Designing a nanobody against dynein light chain

The target is dynein light chain from leotiomyceta, possibly a single domain of it: MASEKSDTHKQEAQIKSADMSEEMQQEAIEVATMAMEQFTIEKDIAQYIKKEFDSRKGATWHCIVGRNFGSFVTHETKHFIYFYLGHCAILLFKTQ

The starting nanobody, numbered sequentially along its chain: EVQLVESGGGLVQAGGSLRLSCVASGIILKNEVMAWYRQPPGNERDWVATIVKEYILLADSVKGRFTVSRDNAKNTLYLQMNSLEPEDTATYYCWDRLEKIWGQGTLVTVSS

Co-folded model of the target and the binder:
Amino acid sequence: MASEKSDTHKQEAQIKSADMSEEMQQEAIEVATMAMEQFTIEKDIAQYIKKEFDSRKGATWHCIVGRNFGSFVTHETKHFIYFYLGHCAILLFKTQ
Amino acid sequence: EVQLVESGGGLVQAGGSLRLSCVASGIILKNEVMAWYRQPPGNERDWVATIVKEYILLADSVKGRFTVSRDNAKNTLYLQMNSLEPEDTATYYCWDRLEKIWGQGTLVTVSS
Repeated sequence: MASEKSDTHKQEAQIKSADMSEEMQQEAIEVATMAMEQFTIEKDIAQYIKKEFDSRKGATWHCIVGRNFGSFVTHETKHFIYFYLGHCAILLFKTQ
Repeated sequence: EVQLVESGGGLVQAGGSLRLSCVASGIILKNEVMAWYRQPPGNERDWVATIVKEYILLADSVKGRFTVSRDNAKNTLYLQMNSLEPEDTATYYCWDRLEKIWGQGTLVTVSS
């Protein structure tokens, strides 16, 4: 019998900066978690998140996934979030 | 049929602790996006915490004092509340985001 112990602790999502409703922040965490379960390559994670938000919330969303980056963007009011899940930094925002 | 049943509410003094439970039937909790909300007397429901797989998100007002967890073997979601304040007085509900189902609520009263 070789039942490998999985992660038994919960990791807190770390919202670094947000101009976004709490409900939409929860949805961003949900969608990002789904992306990270399916993909390991950062561009694929970002593509999944962007496409999902376009589908659910209407165009046009942009998503950047990485570990450490600076950014300065113009975004639609109440449609911006920058957060970490584990070691992944995720920037998600809407224009137009 | 999906059902969520909260328990563990009660009267507690400020600074005290409570652990709320939400037992689910008709679903497997580990696959769900689950949340805790609370409704203070005479007010709207406010979001408290969400759990998605291994990740949790907490409202700013409860960070450092509350945490959320689940026991997949018991199909039960927990809210651990520490350092309670009178402002935490509310009916607490668990919520399944995907099924759009609320529990019946459990009342927490924090006296000062």

All structures and binding effects here are model predictions, so experiments might show something different.

The first step changes the binder's CDR2, with T to E at position 50 and Y to F at position 55. T50 hydrogen-bonds to target Q26, while Y55 rests against target Q11, T33 and L85. The variant looks like a worse binder in the predictions than the starting design, which remains the reference. It has no reliable pose, and either mutation could be responsible.

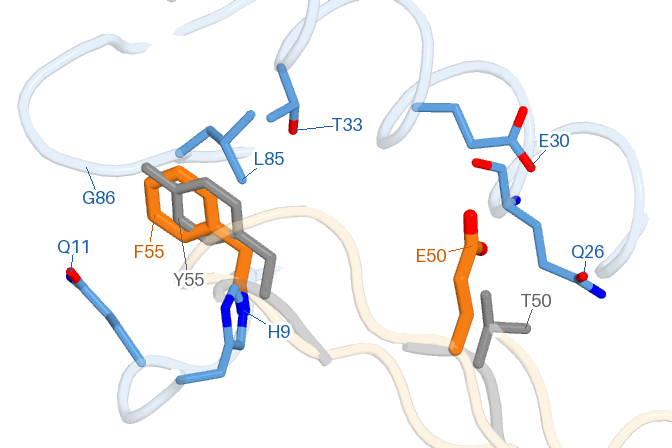
T to E at position 50 and Y to F at position 55 near target Q11, Q26, T33 and L85, with old side chains gray, new ones orange and target residues blue. Dashes in these pictures mark polar contacts in a single prediction; the discussion ignores those that don't recur across predictions.

Next comes K to R at position 53, where the lysine touches target T33 and forms a salt bridge with target E37. This seems to leave predicted affinity intact, and the reference stays. Arginine makes the same contacts, so either positive side chain appears to serve.

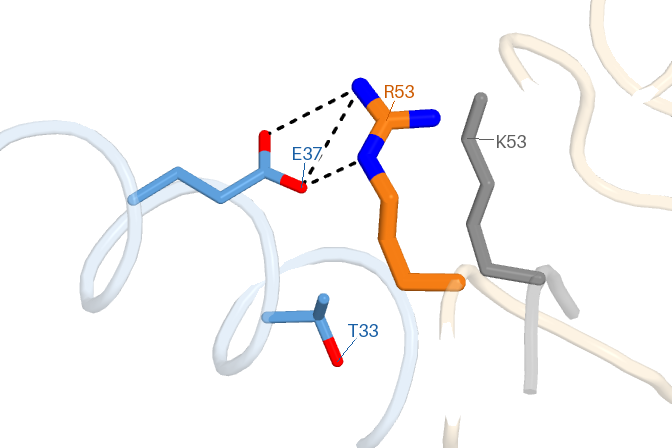
K to R at position 53, beside target T33 and E37.

The third step pairs E to T at position 54 with R to Y at position 97. E54 shares a backbone hydrogen bond with target Q11, and R97, in CDR3, forms salt bridges with target E27 and E30. Swapped into the reference, the pair impairs predicted binding and is dropped. The pose is uncertain. Losing a positive charge beside these glutamates is a plausible cause, though T54 may contribute.

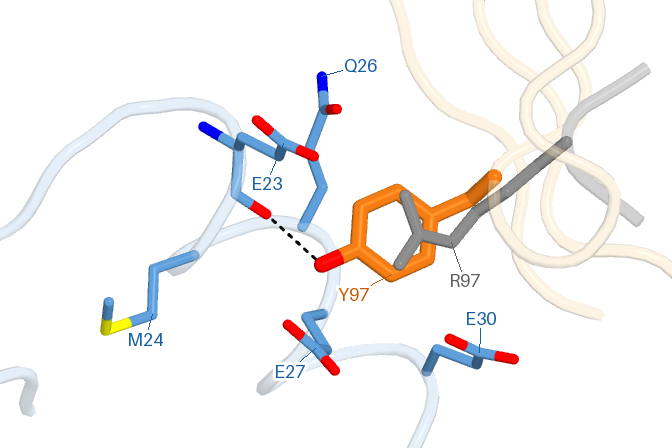
R to Y at position 97, near target E23, E27 and E30.

Step four makes K to E at position 30 and I to Y at position 56. K30 has no lasting contact, while I56 lies against target K10 and E12 and makes backbone hydrogen bonds with target Q11 and A13. The complex is predicted to bind more tightly, and this variant becomes the reference. Y56 keeps those contacts and adds packing against Q11, whereas binder E30 stays off the target. Binder Y37 gains a hydrogen bond to target E23, and binder V52 loses touch with target E30. The broad ring may cover the target loop better, but its effect is not isolated.

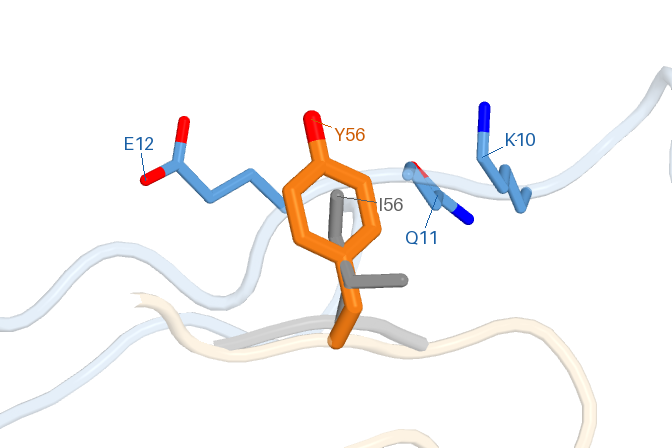
I to Y at position 56, beside target K10, Q11 and E12.

The following step is L to F at position 57, whose leucine nestles against target I15, Q25 and Q26. When it is introduced, the modelled complex is weaker, so leucine stays. F57 touches target Q26 and I29 but leaves I15 and Q25, and binder Y37 loses its bond to target E23. The rigid ring probably fits less well than a branched chain.

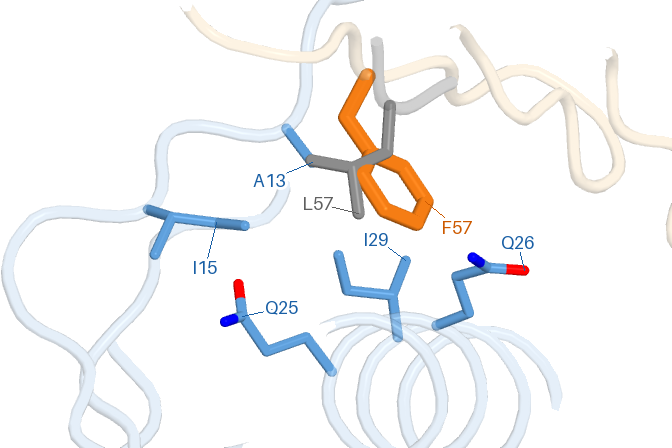
L to F at position 57, among target I15, Q25, Q26 and I29.

Step six combines Y to D at position 55 with R to K at position 97, altering the ring against target Q11, T33 and L85 and the partner of target E27 and E30. This variant looks like a much worse binder in the model and is set aside. No dependable pose emerges. A small, charged aspartate likely suits the partly hydrophobic patch poorly, although lysine may also be an imperfect substitute for R97.

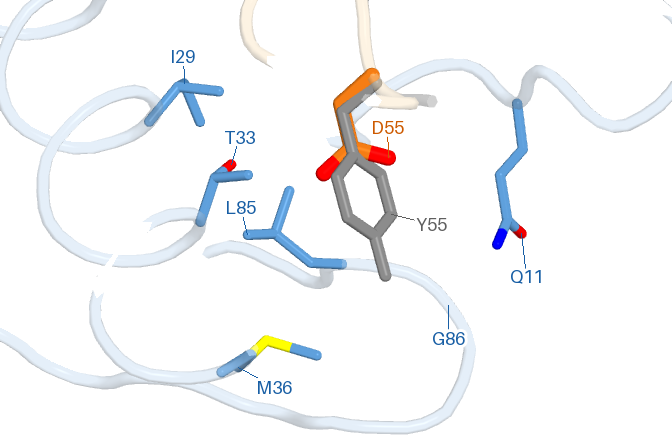
Y to D at position 55 near target Q11, T33 and L85, with the variant laid onto the earlier design's pose.

Then come V to L at position 33 and V to G at position 52. These valines touch target E30 and T33, respectively. The pair seems to diminish predicted affinity sharply, and both valines stay. The variant cannot be placed with confidence. Leucine might crowd the target helix, or glycine might leave a gap and loosen CDR2.

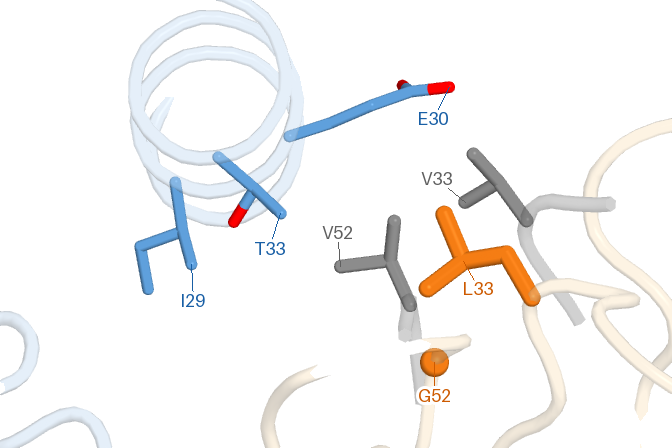
V to L at position 33 and V to G at position 52, near target I29, E30 and T33.

Step eight makes E to Q at position 54 and A to H at position 59. E54 bonds to the backbone of target Q11 but sits near the like-charged target E37, and A59 only grazes target E22. Swapped into the reference, the pair boosts predicted binding, and both are carried forward. Q54 keeps the backbone bond, H59 hydrogen-bonds to E22, and binder K63 gains a salt bridge with target E12, though binder Y37 and L57 lose contact with target E23 and Q26, respectively. Both relieved repulsion and the new bonds could help.

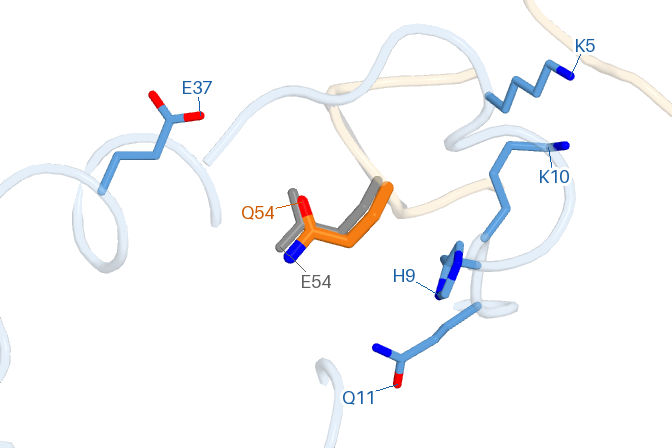
E to Q at position 54, near target K10, Q11 and E37.

The ninth step joins N to R at position 31, which has no stable contact, with K to R at position 53, the partner of target T33 and E37. The complex is expected to bind more tightly, making this the new reference. R53 keeps the salt bridge and also reaches target M34, while R31 stays clear. Since R53 alone made no difference earlier, the gain may depend on R31 or on the intervening mutations.

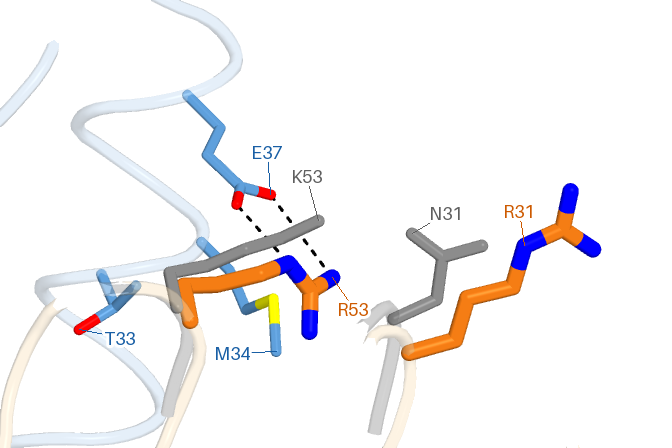
N to R at position 31 and K to R at position 53, with target T33, M34 and E37.

Step ten brings Y to G at position 55 and Y to T at position 56. The first ring meets target Q11, T33 and L85, and the second covers target K10, Q11 and E12. With these introduced, the predicted complex is far weaker, and the reference stands. There is no trustworthy pose, probably because so much packing surface disappears at once.

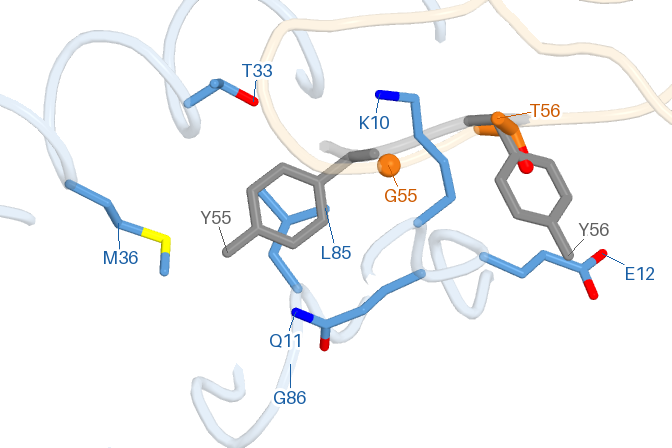
Y to G at position 55 and Y to T at position 56 near target K10, Q11, E12 and L85, with the variant laid onto the earlier design's pose.

Next is L to I at position 29, a CDR1 residue with no persistent target contact. The modelled variant looks like neither a better nor a worse binder, so leucine is retained. Isoleucine also stays off the target, which may explain the tolerance, although binder V68 picks up a backbone hydrogen bond to target K10.

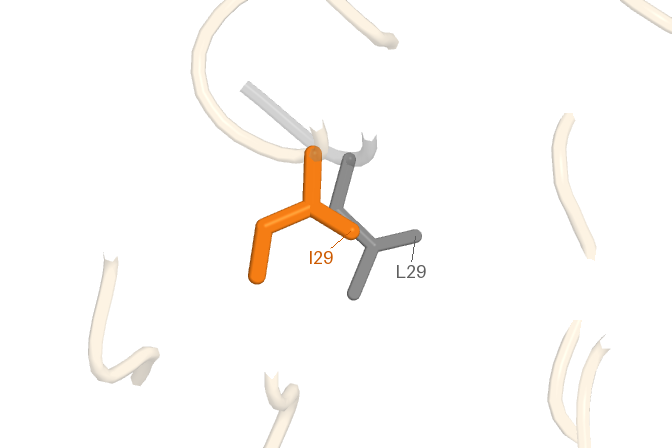
L to I at position 29, with no target residue close enough to draw.

Step twelve makes Y to T at position 56 and H to A at position 59, replacing the ring along target K10 to E12 and the histidine bonded to target E22. This seems to diminish predicted affinity greatly and is not kept. T56 preserves the backbone bonds but loses the packing, A59 makes no lasting contact, and binder K63 loses its salt bridge with target E12. Backbone pairing apparently cannot make up for these side-chain losses.

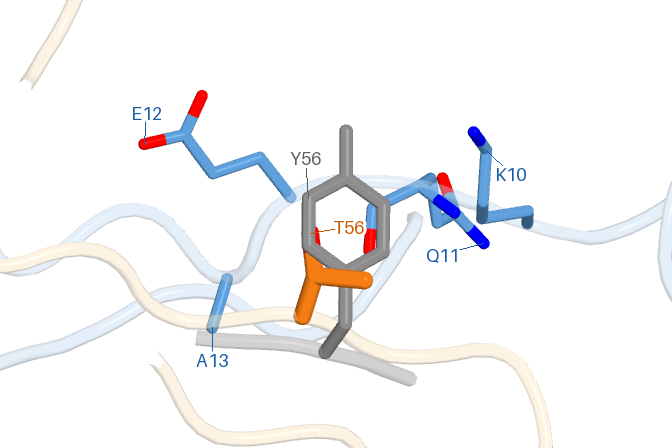
Y to T at position 56, beside target K10, Q11, E12 and A13.

The next mutation is I to Y at position 51, where the isoleucine just brushes target K10. Swapped into the reference, it severely impairs predicted binding, so isoleucine stays. Y51 finds no steady partner. Binder W47 loses a hydrogen bond to target Q26 and binder R53 leaves target M34, while binder V52 gains contact with target I29 and E30. These scattered effects suggest that I51 helps shape CDR2.

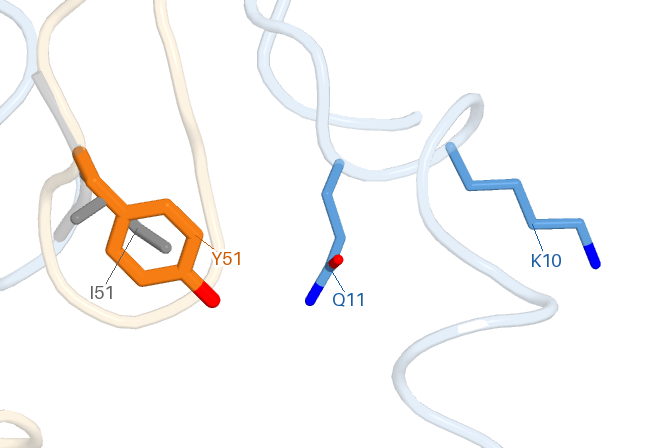
I to Y at position 51, near target K10 and Q11.

Step fourteen is E to K at position 99, a CDR3 residue that does not engage the target. The complex is predicted to bind more tightly, and the variant becomes the reference. K99 makes no direct contact either, though binder Y37 gains a hydrogen bond to target Q26. The charge reversal may suit the glutamate-rich target helix from a distance, but the contacts do not establish this.

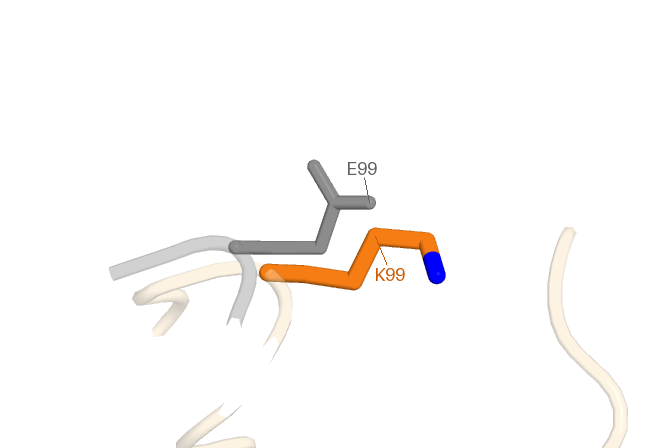
E to K at position 99, with no target residue close enough to draw.

Step fifteen repeats Y to T at position 56 and H to A at position 59 in this reference, where they again face target K10 to E12 and target E22. Once they are introduced, the computed complex is much weaker, and they are discarded. T56 retains the backbone bonds and some packing on K10, but the E22 bond is gone. The repeat supports the value of the Y56 and H59 pair without separating their roles.

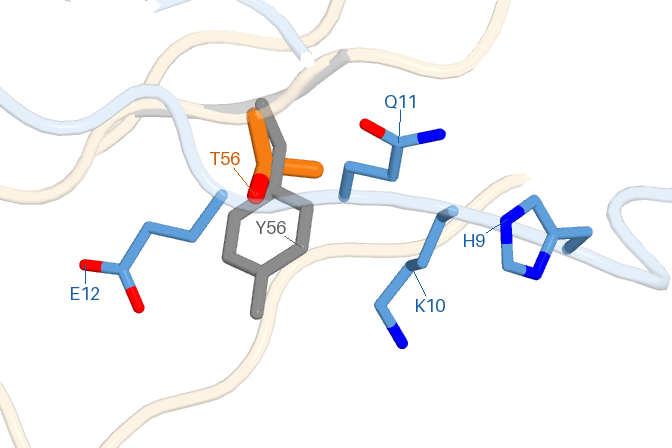
Y to T at position 56, near target H9, K10, Q11 and E12.

Step sixteen combines E to I at position 30 with I to K at position 51, neither of which now holds a target contact. The variant looks like a worse binder in the predictions, and the reference is unchanged. Neither new residue engages the target, but the pose shifts. Binder V52 and L57 gain packing, while binder Y37 and K63 lose their bonds to target Q26 and E12. Disturbed support for CDR2 would fit both substitutions at position 51, though I30 may share the blame.

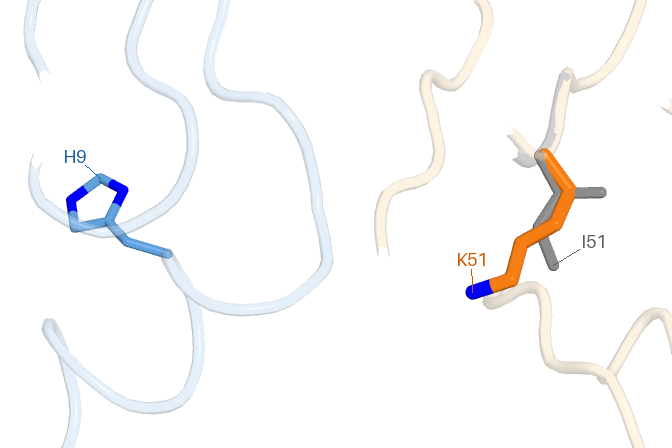
I to K at position 51, near target H9.

The best design overall comes from step fourteen and carries E30, R31, Q54, R53, Y56, H59 and K99. It has a confidently modelled interface and is predicted to bind far better than the start: EVQLVESGGGLVQAGGSLRLSCVASGIILEREVMAWYRQPPGNERDWVATIVRQYYLLHDSVKGRFTVSRDNAKNTLYLQMNSLEPEDTATYYCWDRLKKIWGQGTLVTVSS

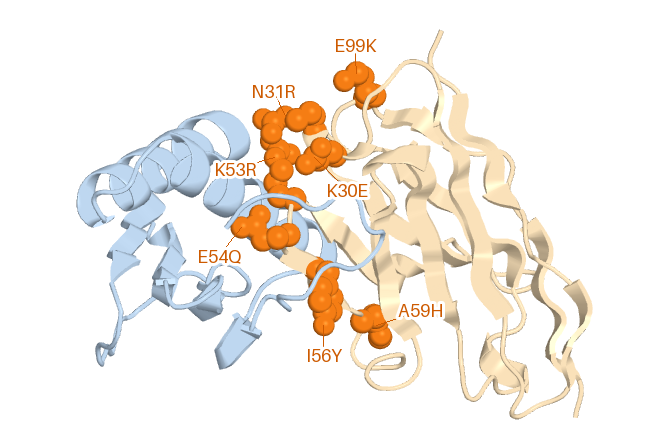
The whole final complex, with the target pale blue, the binder pale orange and side chains that differ from the start as orange spheres.

For this target, the predictions favor an interface built around CDR2. Binder Y55 lies against target Q11, T33 and L85, and binder Y56 covers target K10 to E12 while pairing with the backbone of Q11 and A13. Branched hydrophobic residues suit binder positions 33, 52 and 57, against target E30, T33 and I15. Hydrogen-bonding side chains at binder Y37, W47 and T50 meet target Q26, and binder H59 meets target E22.

The predictions also favor positive charge opposite the target's glutamates: binder R53 or K53 for E37, binder K63 for E12, and binder R97 for E23 and E30. Away from direct contact, they prefer lysine to glutamate at binder position 99 and isoleucine at 51. They argue against a ring at 51 or 57 and, on the less certain evidence of paired mutations, against small residues at 55 and 56, glycine at 52, glutamate at 50 and replacing R97.